# A Minibinder at the Loops of a Fibrobacter Phosphatase Domain

The starting design was an 84-residue helical minibinder that laid its second helix across surface loops of a tyrosine-specific protein phosphatase domain-containing protein from Fibrobacter sp. All structures and binding outcomes described here were computed, and none was measured.

Target sequence: MPLINFSWVIPGKLAGTSMPGGYSGGTQSLQDDIGQLAAAGIRRLLSLELPDQSLSLLCKNAGMQWEYFHIPDFGIPENVDAFDGVINSVQQSIEQGDAVCVHCRAGIGRTGMVLTCIVGKLYMLGYDKAVDTVRRTRKALETPEQETFTKQYLSDYEQRI

Starting binder: VEELSEEDKEDVKETAEQLKDYPPEFQADYFFHLIYYHLRALNPKAKNAVKDKESKEDFKEVLEQFKKLPGNEEVIELLRKKLQ

At one end of the interface, the binder's Leu19, Tyr22 and Phe26 gathered around the target's Ile4. In the middle, binder Asp29 formed a salt bridge with target Arg105, and binder His33 hydrogen-bonded to target Asp73 and Glu142. Farther along, binder Leu34 and Tyr37 lay against target Ile108 and Lys139, while binder Phe32, Tyr36 and Val50 met target Phe74.

Each new design was made from the best one so far, the incumbent, and compared with it.

## Helix 2 and the loop before it

The swap Y37K replaced a helix 2 tyrosine that rested against the target's Ile108, Lys139 and Ala140. Relative to the incumbent, predicted binding deteriorated sharply. The variant could not be placed reliably on the target. Lysine probably covered this patch less well than a broad ring, and would have brought a positive charge close to Lys139.

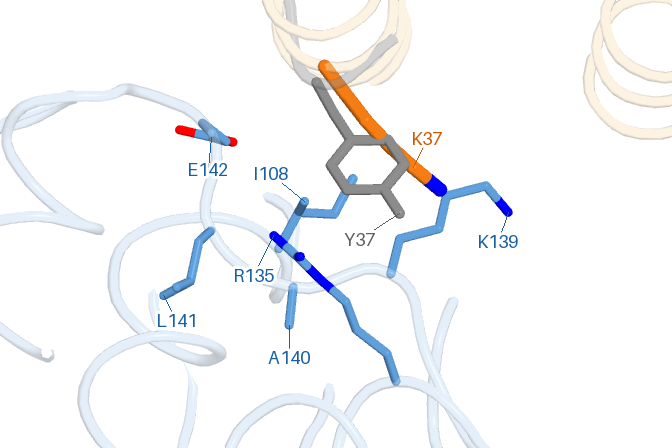
Y37K laid onto the earlier design's pose near target Ile108, Lys139 and Ala140, with the old side chain gray, the new one orange and target residues blue. The close-ups each come from a single predicted structure, whose polar contacts are dashed; a bond that most other predictions lack is treated as absent in the text.

The next design combined Y22Q and E25K. The binder's loop residue Tyr22 had touched target Met1, Ile4 and Tyr23 and hydrogen-bonded to the backbone of Pro2, while Glu25 in helix 2 had no steady partner. According to the prediction, this variant bound better, and it became the incumbent. Gln22 kept only the Ile4 contact, and Lys25 made no lasting one. The contacts did not explain the gain, and neither swap could be credited alone.

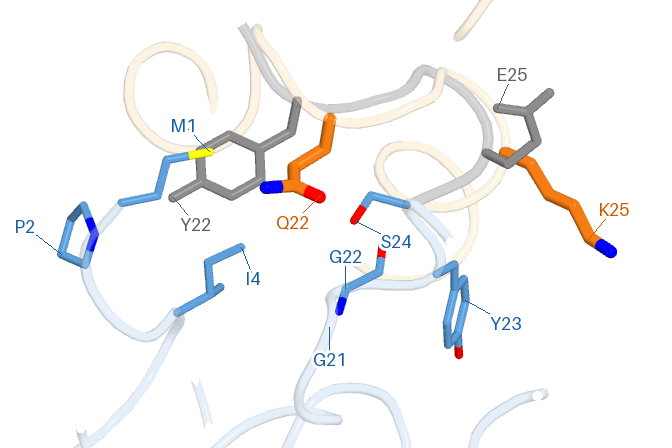
Y22Q and E25K near target Met1, Pro2, Ile4 and Tyr23.

H33F and H38Y both altered helix 2. Besides its hydrogen bonds, binder His33 leaned against target Phe74, Ala106 and Glu142, whereas His38 only grazed Lys139. Judged against the incumbent, the pair conferred greatly diminished predicted binding. No dependable pose emerged. Phenylalanine cannot replace histidine's hydrogen bonds, a plausible cause, although H38Y may have contributed.

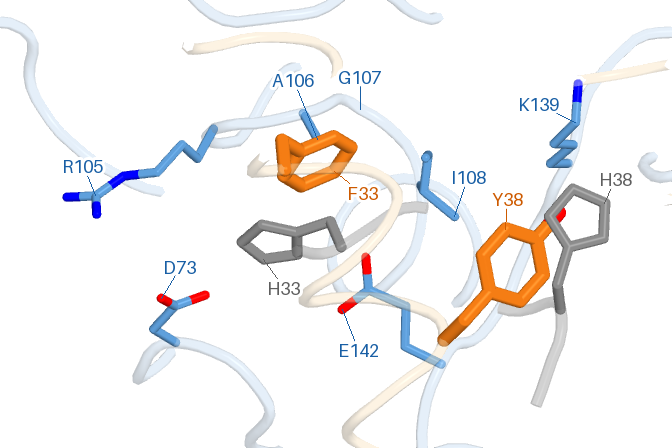
H33F and H38Y laid onto the earlier design's pose near target Asp73, Lys139 and Glu142.

## Helix 3 and the center of the interface

Q65M changed a helix 3 glutamine that had no steady contact with the target. Essentially no effect on affinity was expected, and the incumbent stayed. Met65 also remained out of contact, which probably explained the indifference, although binder Tyr30 slipped away from target Ile4.

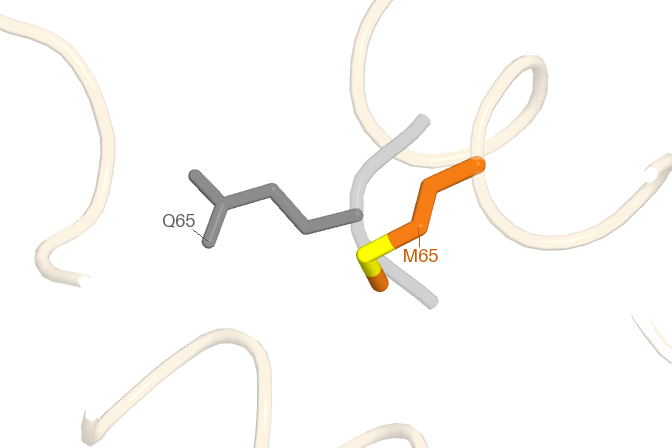
Q65M, with no target residue close enough to be drawn.

Another design paired H33R, at the histidine bridging target Asp73 and Glu142, with N48D, at a loop asparagine that skimmed target Phe74 and Thr143 through Glu145. Predicted binding fell far below the incumbent's. Arg33 formed a salt bridge with Asp73 but also approached the target's Arg105 and Arg110. Asp48 held no steady contact, and binder Arg40 lost touch with Glu142. Repulsion among the arginines may have outweighed the salt bridge, though this design could not separate the swaps.

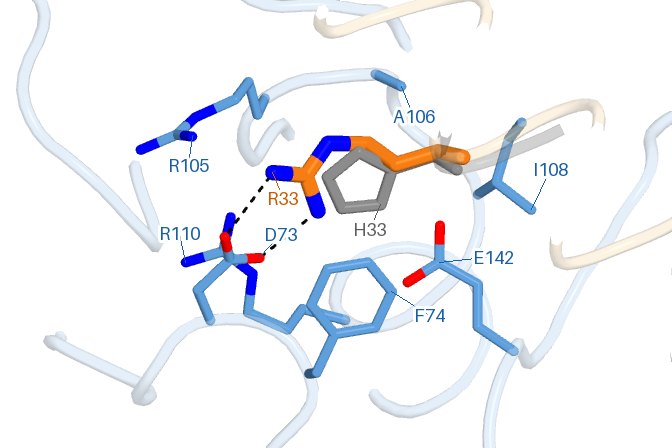
H33R among target Asp73, Arg105, Arg110 and Glu142.

Y30R replaced the helix 2 tyrosine that lay against target Ile4, Asn5 and Ala106. The variant was predicted to bind much worse than the incumbent. Arg30 kept Asn5 and reached Ile108, but gave up Ile4 and Ala106. A flexible, charged side chain apparently suited this largely nonpolar patch less well than the ring did.

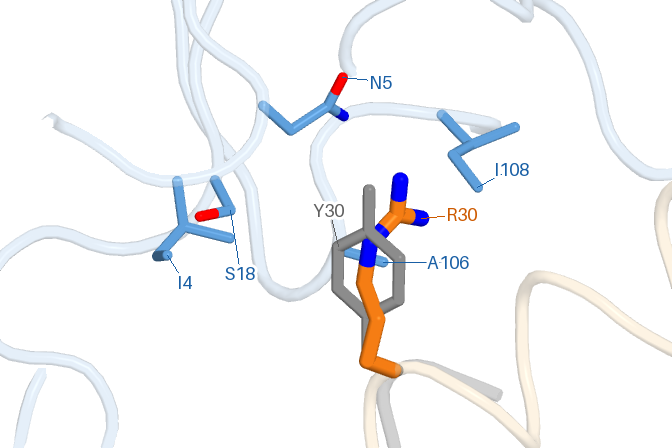
Y30R near target Ile4, Asn5, Ala106 and Ile108.

P23K and H33D changed the binder's loop proline, then touching target Ser24, and the histidine between target Asp73 and Glu142. Together they conferred no appreciable change in predicted binding and were not carried forward. Asp33 sat near those two like charges but formed a salt bridge with target Arg105. Binder Lys23 and Lys25 both reached target Tyr23, while binder Phe26 lost Ile4. Gains and losses may have canceled, either around Asp33 or between the two swaps.

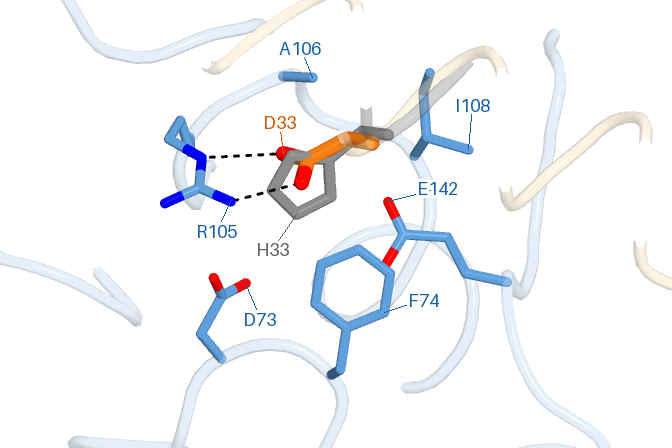
H33D among target Asp73, Phe74, Arg105 and Glu142.

H33R then appeared alone, again replacing the hydrogen-bonding histidine. Its predicted effect on affinity was strongly detrimental. Arg33 paired with target Asp73 but lay near Arg110, and the whole pose shifted. Binder Leu19 and Tyr30 left target Ile4, and binder Phe26 left target Gly22, although positions 23, 25 and 26 found new contacts. Arginine was therefore enough for a large loss without N48D, probably because of its length and charge.

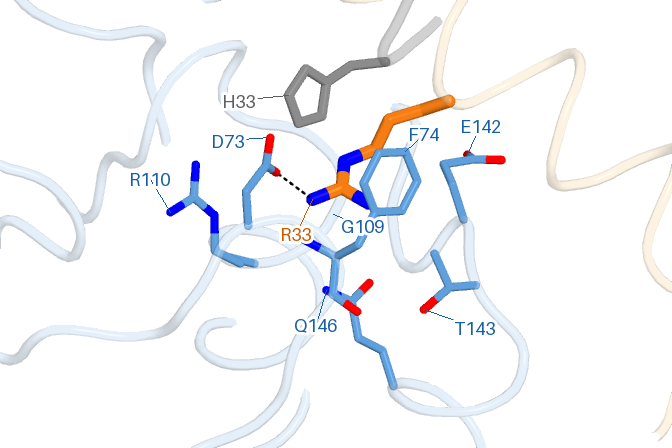
H33R near target Asp73, Phe74, Arg110 and Glu142.

## The flanks at target Ile4 and Phe74

Q22D and F32Y altered the binder's loop glutamine beside target Ile4 and its helix 2 phenylalanine against target Phe74. Relative to the incumbent, modelled binding deteriorated greatly. Tyr32 still met Phe74, but Asp22 scarcely reached Ile4. Binder Leu19 and Tyr30 also lost Ile4, and binder Phe26 lost target Gly22. A short, charged side chain may have unsettled this nonpolar cluster, though the added hydroxyl at position 32 could not be excluded as a cause.

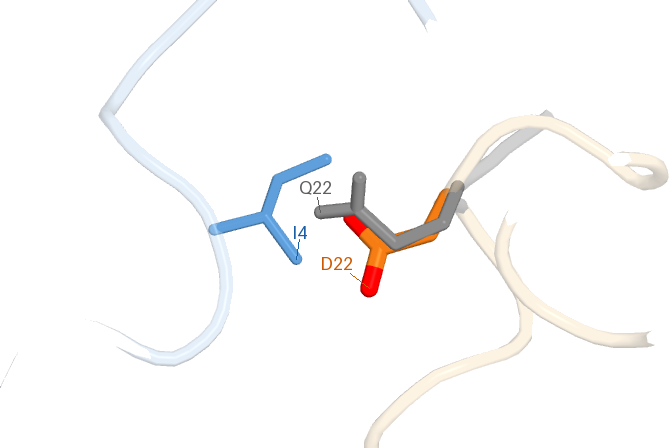
Q22D beside target Ile4, with the old binder laid onto the new pose.

Y36S came together with A49P. Binder Tyr36 in helix 2 had touched target Phe74, Glu142 and Thr143, while the loop residue Ala49 had no steady partner. According to the prediction, the variant bound better, and both swaps entered the incumbent. Ser36 retained only Phe74, which binder Pro49 and Asn48 now also contacted. Removing the large ring may have let the loop approach, and proline may have stiffened it, but neither swap was tested alone.

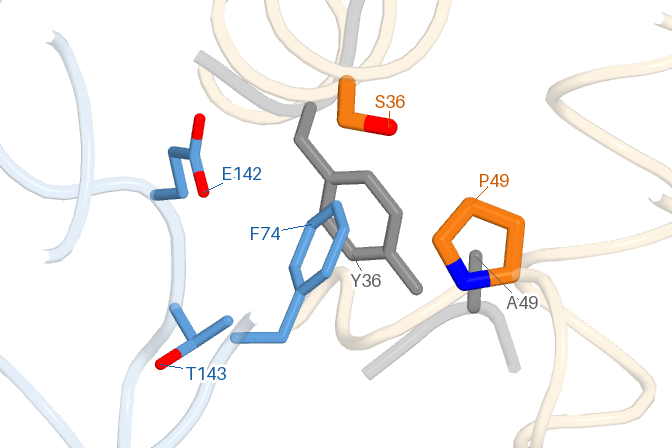
Y36S and A49P near target Phe74, Glu142 and Thr143.

P23L replaced the binder's loop proline, which in this incumbent rested against target Tyr23 and Ser24. It conferred severely diminished predicted binding. The complex had no trustworthy arrangement. Proline restricts the backbone and may have helped shape the approach to helix 2.

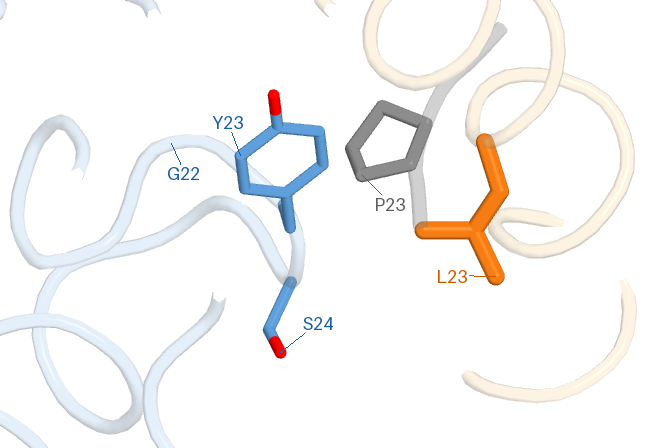
P23L near target Gly22, Tyr23 and Ser24.

P23M put an unbranched side chain in place of the same proline beside target Tyr23 and Ser24. The expected effect on affinity was strongly detrimental. Again the binder found no reliable placement. Loss of proline could not be the whole explanation, since lysine had been tolerated alongside H33D in an earlier incumbent. The position may instead have disfavored long hydrophobic side chains.

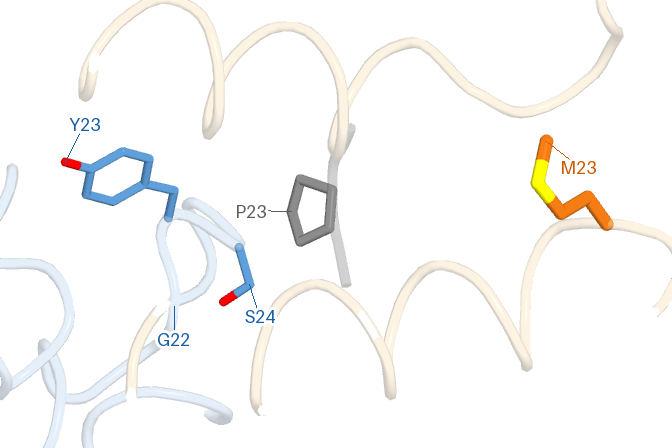
P23M laid onto the earlier design's pose near target Gly22, Tyr23 and Ser24.

Q22P changed the neighboring binder glutamine, which by then only brushed target Met1, Ile4, Gly21 and Gly22. Predicted binding dropped steeply from the incumbent's level. No convincing pose was obtained. Such light contacts hardly accounted for the loss, and a second proline directly before binder Pro23 may have distorted the loop.

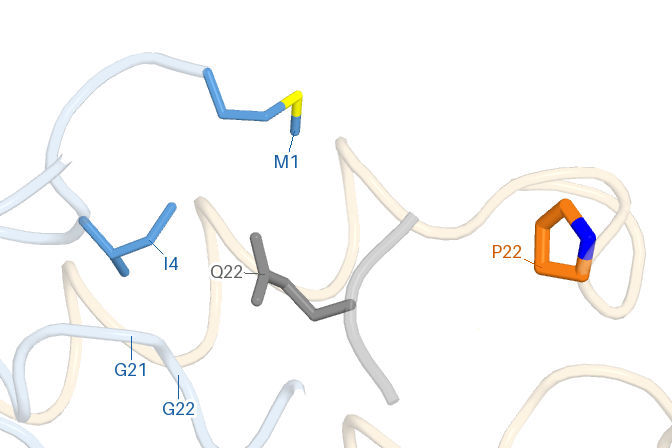
Q22P laid onto the earlier design's pose near target Met1, Ile4, Gly21 and Gly22.

## Helix 3, the adjoining loop and the face of helix 2

S55G removed the side chain of a helix 3 serine with no steady target contact. The variant was predicted to bind better and became the incumbent. Gly55 made no lasting contact either, but the interface adjusted elsewhere. Binder Asn48 traded side-chain packing with target Phe74 for a hydrogen bond to its backbone and reached Thr143, while binder Gln22 regained Ile4. Binder Pro23 lost target Tyr23, and Ser36 lost Phe74. Glycine's flexibility may have let the nearby loop settle differently.

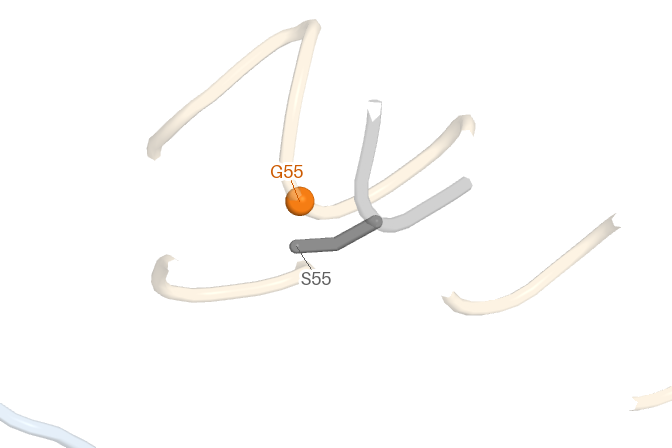
S55G, with no target residue near enough to be shown.

H33Y and V50Y placed tyrosines at the histidine bonded to target Asp73 and Glu142 and at a loop valine touching target Phe74. Judged against the incumbent, they conferred much weaker predicted binding. Tyr33 hydrogen-bonded to Asp73 and Arg110 but not Glu142, and Tyr50 kept Phe74. Binder Asp29 lost its hold on target Tyr23, and Asn48 lost its bond to the Phe74 backbone. Either larger side chain could have displaced these neighbors.

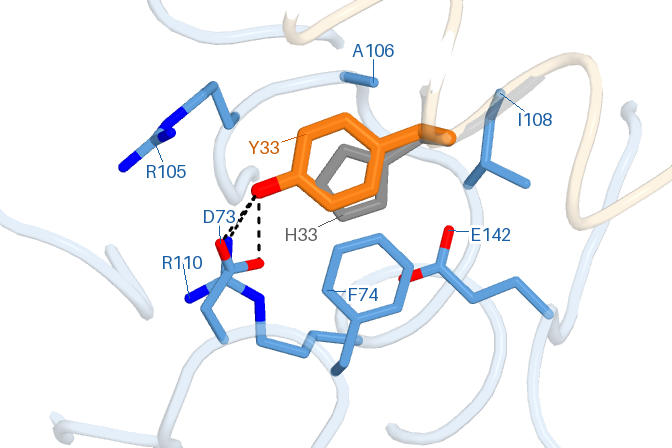
H33Y among target Asp73, Phe74, Arg110 and Glu142.

H33M exchanged that same bridging histidine for methionine. The predicted effect on affinity was highly detrimental. Met33 lay against target Phe74, Arg105, Ala106 and Glu142 but made no hydrogen bonds. Binder Asp29 again lost target Tyr23, although Ser36 regained Phe74. Filling the space was apparently insufficient when the surrounding charged groups lacked a polar partner.

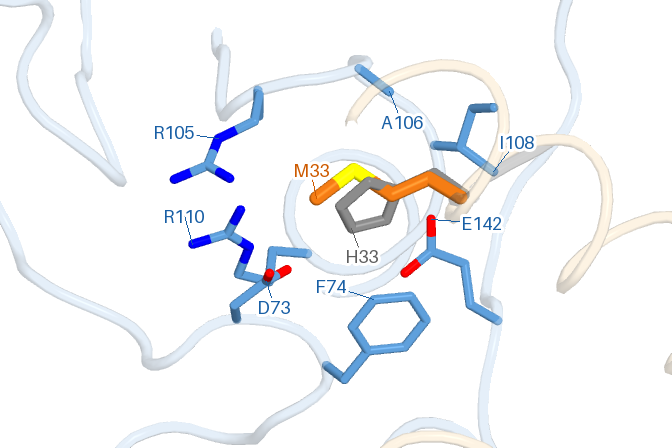
H33M among target Asp73, Phe74, Arg105, Ala106 and Glu142.

Y30H and N48H introduced two histidines. Binder Tyr30 had rested on target Asn5 and Ala106, while Asn48 touched Thr143 and hydrogen-bonded to Glu145 and the Phe74 backbone. Relative to the incumbent, computed binding deteriorated greatly. His30 kept only Ala106. His48 preserved the backbone bond but lost the one to Glu145, and binder Gln22 left target Ile4. Poorer coverage at position 30, the missing hydrogen bond, or both could have been responsible.

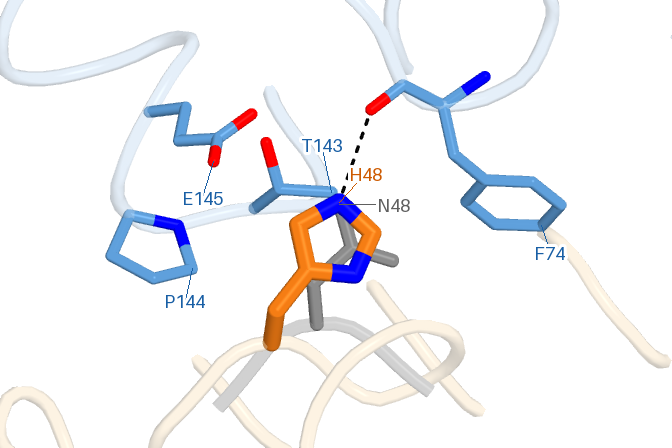
N48H near target Phe74, Thr143, Pro144 and Glu145.

R40Y replaced a helix 2 arginine that lay along target Glu142, Thr143 and Pro144 and formed a salt bridge with Glu147. According to the prediction, the variant bound worse, though the loss was not severe. Tyr40 preserved the packing and hydrogen-bonded to Glu147. A neutral hydroxyl was probably an incomplete substitute for a positive charge at this acidic edge.

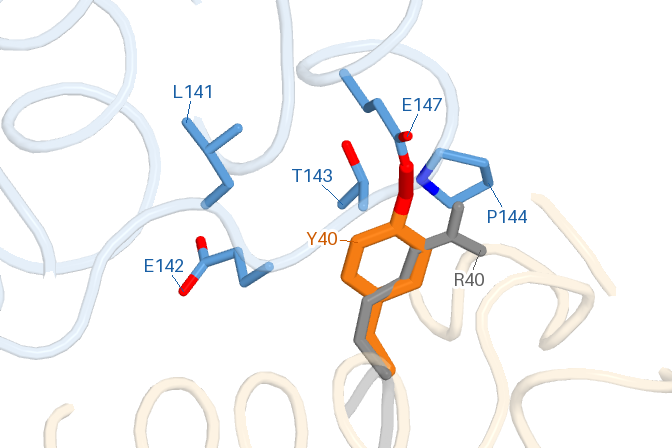
R40Y near target Glu142, Thr143, Pro144 and Glu147.

## The resulting interface

The best design overall carried Y22Q, E25K, Y36S, A49P and S55G. It was predicted to bind far better than the starting design, with a confidently modelled interface.

Final binder: VEELSEEDKEDVKETAEQLKDQPPKFQADYFFHLISYHLRALNPKAKNPVKDKEGKEDFKEVLEQFKKLPGNEEVIELLRKKLQ

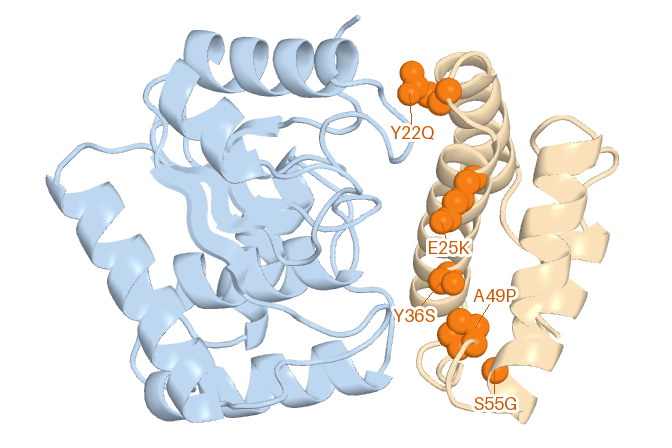
The whole final complex, with the target pale blue, the binder pale orange and the side chains that differ from the start as orange spheres.

The predictions favored keeping the face of helix 2 largely intact. Binder position 33 needed a compact polar side chain, with histidine bridging target Asp73 and Glu142. Aspartate was tolerated in combination with P23K, whereas every design with a longer or bulkier residue there fared much worse. Tyrosine was favored over a positive charge at position 30, against target Asn5 and Ala106, and at position 37, against Ile108, Lys139 and Ala140. Arginine suited position 40, opposite target Glu147. The salt bridges from binder Asp11 to Lys139 and from Asp29 to Arg105 persisted but were never tested directly.

Around target Phe74, the predictions favored a small residue at binder position 36 together with proline at 49, alongside Phe32, Val50 and a hydrogen-bonding Asn48. Glycine at 55 appeared to help indirectly. Toward target Ile4 and Tyr23, they favored Gln22 with Lys25, flanked by the unchanged Leu19 and Phe26. In the binder's loop there, the choices to avoid were leucine or methionine at 23, proline at 22 and, less certainly, aspartate at 22.